The target is a prevent-host-death family protein from Streptomyces, possibly a single domain of it: MTYTLTMAADQGIQIADDGVAEVSMTEARAQLTRLIRGVREDGRPGAFTERGERRAYVVTPAMFSRVKGPSEKEKAFSELVHKLDALFQDPEFAARVAEKDPELHEVLEGGAYHLLL

The starting binder is a nanobody, numbered sequentially along its chain: QVQLVESVGGLVQPGDSLRLSCAASGPGFSINSMAWFRQVPGKEREFVSHITLNGRTYYADSVEGRFTISRDSAKRTVYLQMNTLAPEDTAAYYCAAVVLFYGSDSVEIHVDSWGQGTLVTVSS

The predicted pose of the binder on its target:
Amino acid sequence: MTYTLTMAADQGIQIADDGVAEVSMTEARAQLTRLIRGVREDGRPGAFTERGERRAYVVTPAMFSRVKGPSEKEKAFSELVHKLDALFQDPEFAARVAEKDPELHEVLEGGAYHLLL
Amino acid sequence: QVQLVESVGGLVQPGDSLRLSCAASGPGFSINSMAWFRQVPGKEREFVSHITLNGRTYYADSVEGRFTISRDSAKRTVYLQMNTLAPEDTAAYYCAAVVLFYGSDSVEIHVDSWGQGTLVTVSS
Repeated sequence: MTYTLTMAADQGIQIADDGVAEVSMTEARAQLTRLIRGVREDGRPGAFTERGERRAYVVTPAMFSRVKGPSEKEKAFSELVHKLDALFQDPEFAARVAEKDPELHEVLEGGAYHLLL
Repeated sequence: QVQLVESVGGLVQPGDSLRLSCAASGPGFSINSMAWFRQVPGKEREFVSHITLNGRTYYADSVEGRFTISRDSAKRTVYLQMNTLAPEDTAAYYCAAVVLFYGSDSVEIHVDSWGQGTLVTVSS
């Protein structure tokens, strides 16, 4: 992969203030591959515009999945976290964990795993 | 325009490590990929490393395996961890906010903003 420092400003792809890479419908055919590569490699959403208005977006599968909602695995993980939280709220269980594995107790008491929800 | 300020560099011995940081202020940090370049006096500025918006990292062949770029969005800061430094790494190091355009076998780097640069000297 060759890296080239360029001074050219106009590439037919314009980066909007919100970070979306915009390509007019007039430029779409010429810029399609370059736009898609930027979306894939940088994680920068793309859009096709007509008369300055966005008509369609180009996104990665990961970005699209976030729009669709949680997967079955994400749902299962969330259920596991809730069950662990409920178990740790039992004072007898929490005390047992503190006795057997103080490091694990600190992790569970601190609630850091909730940041994954 | 994003404003970039590099940490103070330094004088180190061969084999040493040094970590540079680059603090960003103003608009544009979240919409730029970030890169490091370096320049030896009398030579052109050369690419060192970049990190994309989604966190992918890329390195020049001369530094791959020794240098690590990272980004902390909460602190609006980009880092360059430089390990196993050699005299050939002596240069002024520049942080840059960039936009990347991908060809089939090339990457064109458009620099929106440069930092002021910081000198790293590895004694010979």

The site has two main parts. The target's N-terminal strand, around T2 to T6, pairs with the binder's CDR3 backbone, while a charged helix and loop, R34 to R44, meet all three CDRs. Target I13 and I15 offer a hydrophobic patch nearby. All structures and binding effects described here are computed, not measured.

## Round 1: three CDR3 positions

V99K/D105N/I109F greatly improves predicted binding and becomes the reference. K99 keeps valine's packing on target I15 and also reaches target R44, plausibly through its long aliphatic stem. N105 sheds a charge and retains the backbone bond to target T2. F109 still pairs with target T4 and T6 and packs on target Y3, though no longer on L5. Elsewhere, binder S33 and L53 gain hydrogen bonds to target D42 as binder Y102 loses one. No single substitution can take the credit.

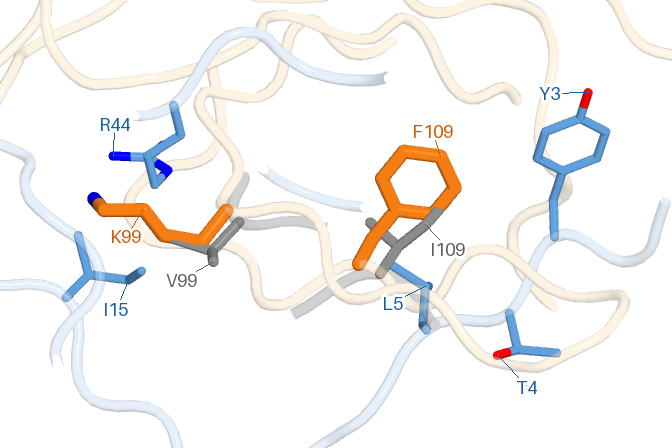
I109F and V99K near target Y3, L5, I15 and R44, with old side chains gray, new ones orange and target residues blue. In every panel, a dashed line is a polar contact in that particular model; the text goes by what most predictions agree on, which may be fewer bonds.

## Round 2: CDR2 and CDR3

With Y59M/F101R/F109K, predicted binding is sharply reduced, and no reliable complex emerges. Binder Y59 only grazed the target, but F101 packed on target D10 and I13, and F109 on target Y3. Replacing both rings with positive side chains probably costs hydrophobic packing.

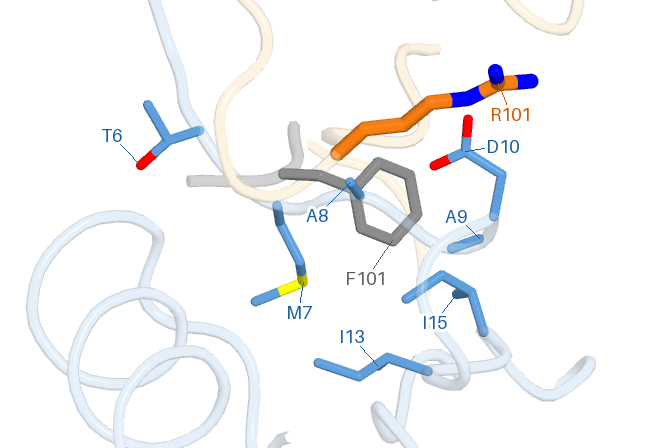
F101R beside target A8, D10, I13 and I15.

## Round 3: the end of CDR3

E108M/H110S improves predicted binding, and both substitutions join the reference. M108 gives up a salt bridge to target R34 and packs on target T6, so that ion pair appears dispensable. Where H110 only brushed target T6 and A8, S110 packs on A8 and hydrogen-bonds to its backbone. A small polar residue may fit more closely here, though the two effects cannot be separated.

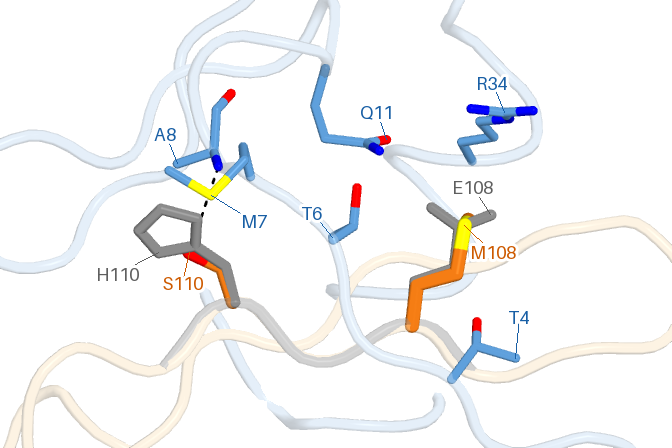
E108M and H110S near target T6, A8 and R34.

## Round 4: three smaller side chains

Predicted binding is much reduced by T52A/S106A/F109T, which yields no dependable pose. In the reference these binder positions pack on target D42, T2 and Y3, respectively. Trimming all three may remove too much surface, even though threonine generally suits a strand.

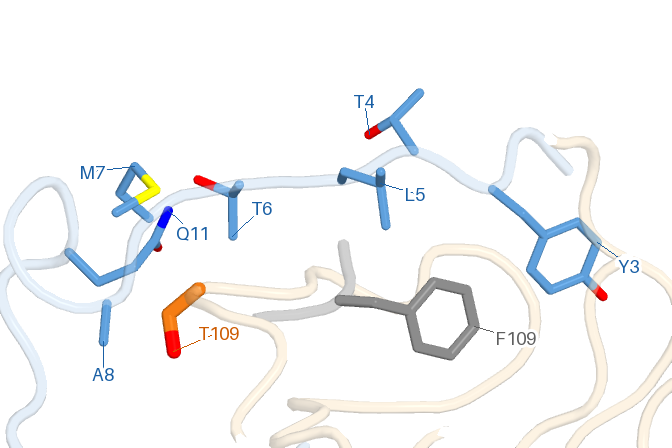
F109T overlaid on the earlier design's pose, along target Y3 to A8.

## Round 5: positions 56, 58 and 105

R56M/Y58L/N105Y strongly reduces predicted binding, leaving the nanobody's placement uncertain. Methionine cannot reproduce binder R56's salt bridge to target E41, a plausible cost. Binder Y58 made only marginal contact, and N105 bonded to target T2 through the backbone, so their roles are harder to judge.

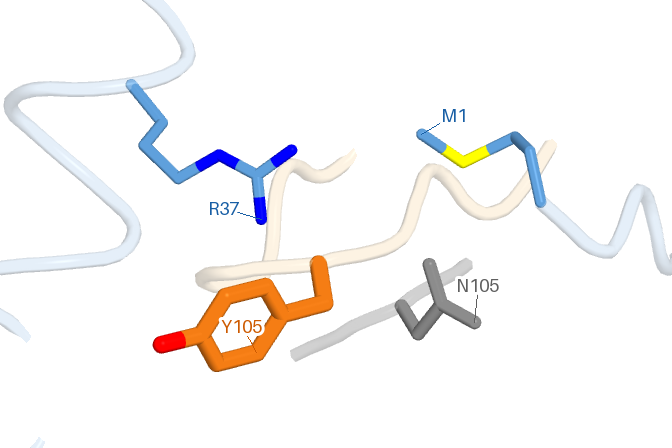
N105Y overlaid on the earlier design's pose, near target M1 and R37.

## Round 6: an isomer and a hydroxyl

For I31L/F109Y, predicted binding is greatly reduced. In CDR1, L31 keeps the backbone bond to target R44 but loses isoleucine's packing on target G19. Y109 makes the same contacts as phenylalanine. Binder S33 and L53 each lose a hydrogen bond to target D42, while binder Y102 gains one, and binder H50 comes off target Y3. This reshuffling does not clearly explain so large a drop.

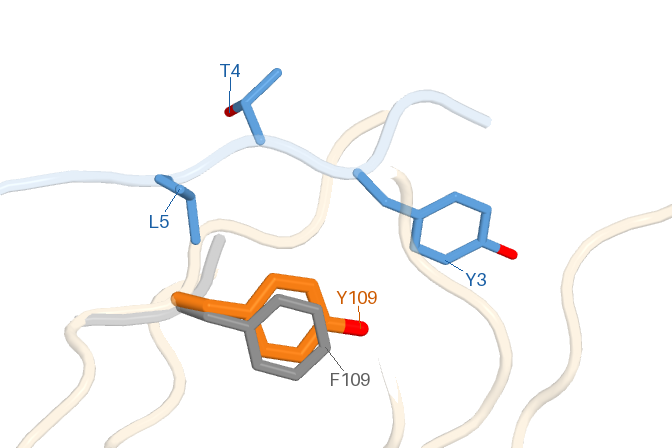
F109Y next to target Y3, T4 and L5.

## Round 7: positions 56, 106 and 109

R56L/S106A/F109P reduces predicted binding severely, with no trustworthy binding mode. Leucine removes the charge facing target E41, and alanine trims the side chain lying on target T2. Proline lacks a backbone NH, so it would be expected to disrupt binder 109's pairing with target T4 and T6.

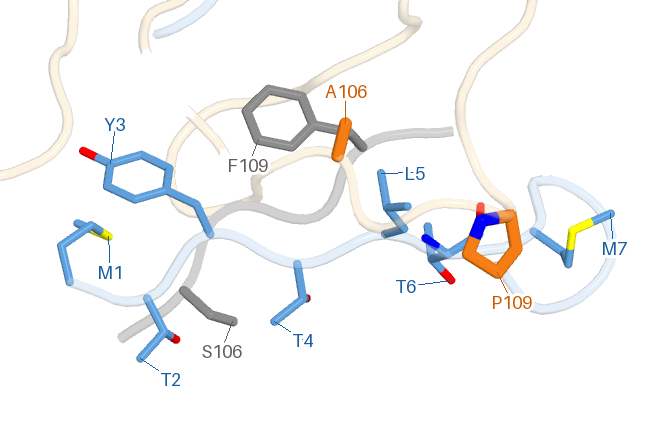
S106A and F109P overlaid on the earlier design's pose, along target M1 to M7.

## Round 8: positions 33, 53 and 105

S33R/L53F/N105G leaves predicted binding far reduced and the complex poorly defined. Binder S33 and L53 both hydrogen-bond to target D42 in the reference. Arginine could complement that acid, but together with phenylalanine it may crowd the space. Glycine might also loosen the CDR3 backbone opposite target T2.

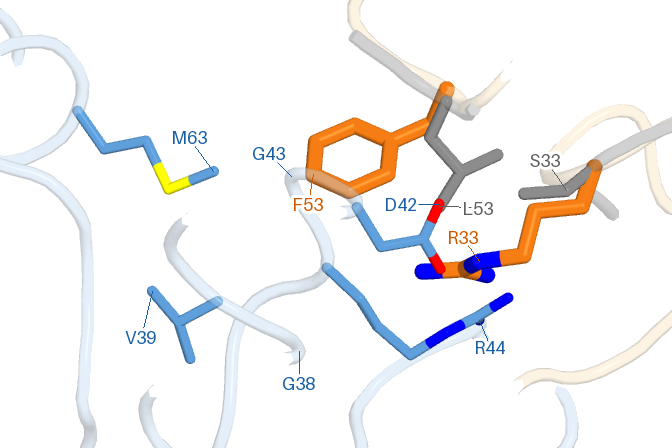
L53F and S33R overlaid on the earlier design's pose, around target D42, G43 and R44.

## Round 9: CDR1 and CDR3

Predicted binding is heavily reduced with S33V/F101L, and the nanobody finds no convincing position. Valine lacks the hydroxyl that binder S33 offers target D42. Leucine stays hydrophobic but may not cover target A8, Q11, I13 and I15 as the F101 ring does in the reference.

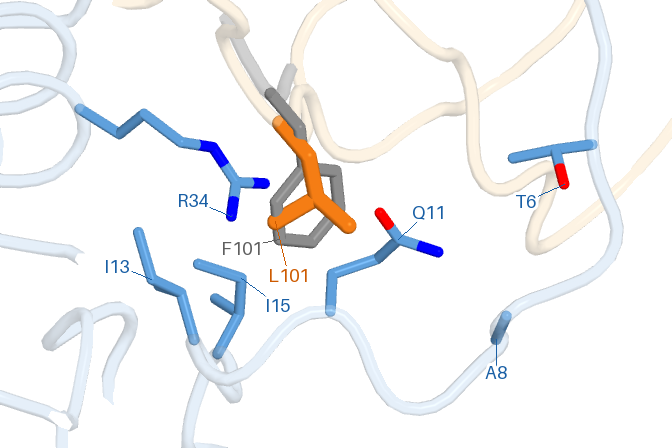
F101L among target A8, Q11, I13 and I15.

## Round 10: the middle of CDR3

L100K/Y102L brings a large reduction in predicted binding, without a credible pose. Binder L100 packed on target D42, so lysine looks complementary, but that acid already has hydrogen-bond partners. Leucine at 102 removes the ring lying across target R37, G38 and E41, where glycine probably leaves room for a flat side chain.

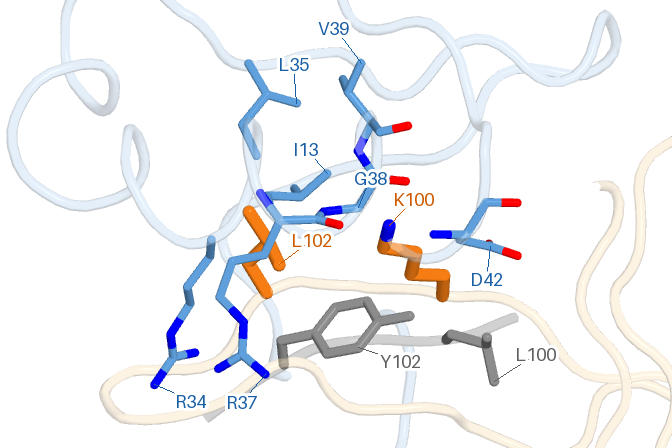
Y102L and L100K overlaid on the earlier design's pose, near target R37, G38 and D42.

## Round 11: helix and strand contacts

Y102S/V107L also reduces predicted binding markedly, and no pose is well supported. Serine is probably too small to replace tyrosine on the target helix. Binder V107 paired with target T2 and T4 and packed on target Y3; leucine lacks its strand-favoring beta branch.

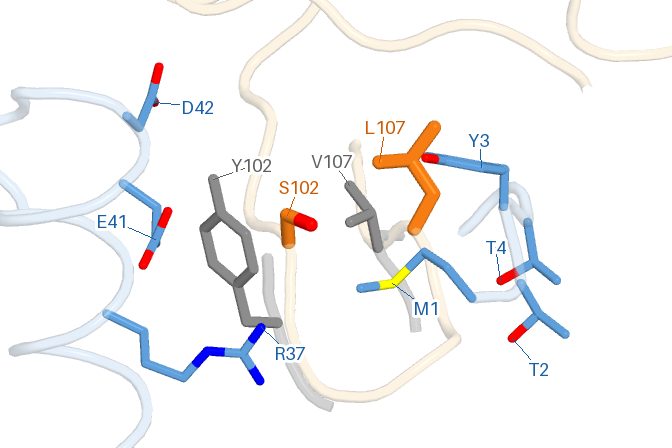
Y102S and V107L overlaid on the earlier design's pose, near target Y3, R37 and E41.

## Round 12: positions 102, 103 and 110

Y102F/G103S/S110D reduces predicted binding, though less drastically. F102 retains tyrosine's helix contacts and adds packing on target D42, consistent with a ring suiting this surface. S103 keeps the backbone bond to target R37, and D110 keeps serine's contacts with target A8 while also touching M7. The contacts do not account for the decline.

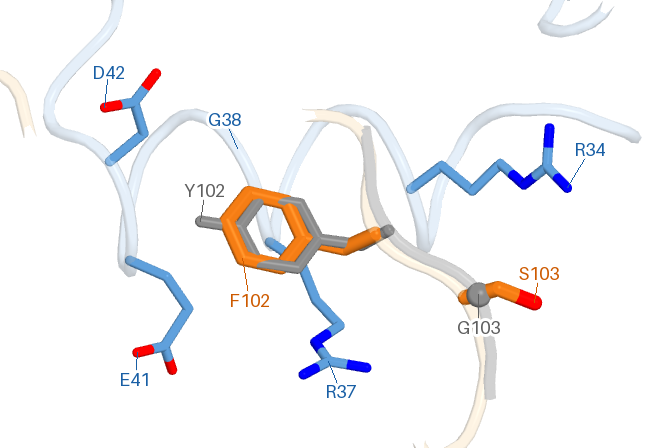
Y102F and G103S against target R34, R37, G38, E41 and D42.

## Round 13: three charged or polar replacements

Under R56S/K99R/M108E, predicted binding is steeply reduced and the docking becomes unreliable. Serine removes the salt bridge to target E41, and R99 could set a bulkier positive group beside target R44. E108 replaces the methionine on target T6, but earlier designs accommodated this glutamate, making it a less likely sole cause.

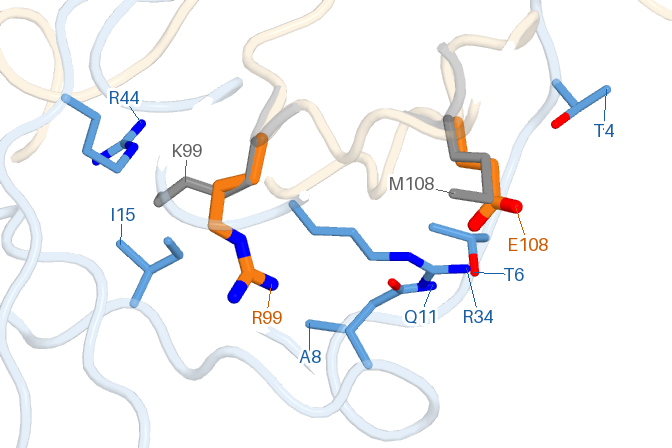
M108E and K99R overlaid on the earlier design's pose, near target T6, I15, R34 and R44.

## Round 14: three larger side chains

N54R/N105Y/S110M gives substantially reduced predicted binding and no assured pose. Binder N54 hydrogen-bonded to the backbone of target R40 and D42 and packed on G43, a close fit that arginine may not reproduce. Methionine loses serine's hydroxyl beside target A8, and tyrosine adds bulk near the target's N-terminus.

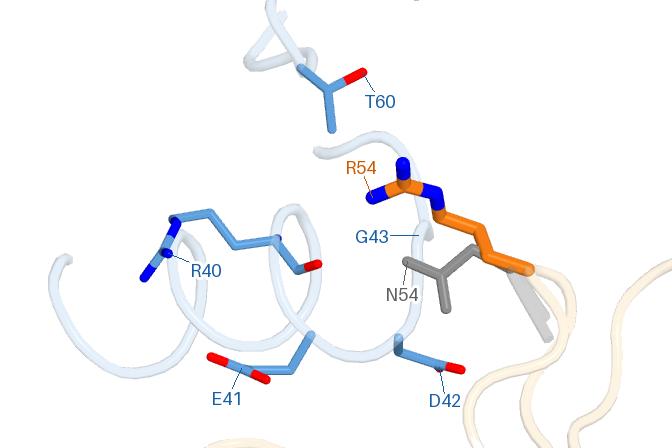
N54R overlaid on the earlier design's pose, beside target R40 to G43.

## Round 15: CDR2 and CDR3 hydrophobics

Predicted binding is greatly reduced by L53P/F101Y/V107I, with the binding mode unresolved. Proline could disturb binder L53's backbone bonds to target D42. Y101 brings a hydroxyl toward the largely hydrophobic patch at target I13 and I15, and I107 adds bulk against target Y3. Any of these could contribute.

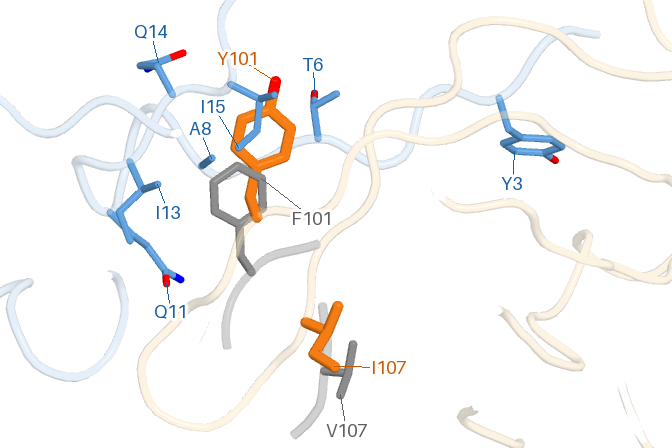
F101Y and V107I near target Y3, Q11, I13 and I15.

## The design and its target

The best design is the round 3 reference, carrying V99K/D105N/E108M/I109F/H110S. Its predicted binding is greatly improved over the start, although its interface is modelled with only moderate confidence.

Its sequence is: QVQLVESVGGLVQPGDSLRLSCAASGPGFSINSMAWFRQVPGKEREFVSHITLNGRTYYADSVEGRFTISRDSAKRTVYLQMNTLAPEDTAAYYCAAVKLFYGSNSVMFSVDSWGQGTLVTVSS

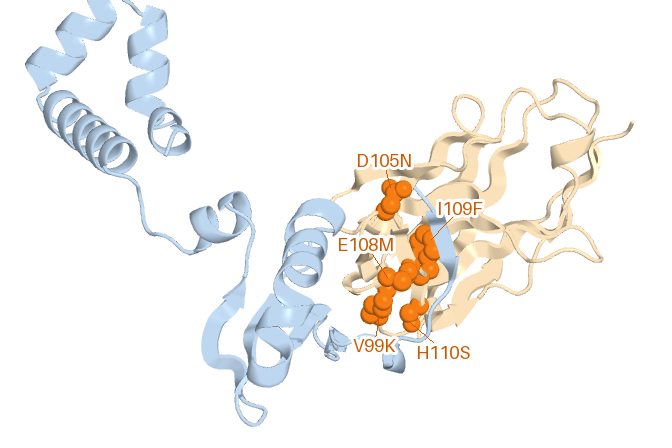
The whole final complex, target pale blue and binder pale orange, with side chains that differ from the start as orange spheres.

Substitutions always came in groups, so preferences at individual positions are inferences. The predictions favor a CDR3 strand paired with target T2, T4 and T6, with binder V107 and F109 on target Y3 and a small polar residue at 110 beside target A8. They favor long side chains at binder 99 and 108, phenylalanine at 101 on the target's I13/I15 patch, and an aromatic ring at 102 over target G38. Around target D42, they favor compact hydrogen-bonding residues at binder 33 and 54 and leucine at 53, with positive R56 facing target E41. They argue against proline where the backbone pairs, extra bulk around target D42, and loss of the aromatic rings or the R56 charge.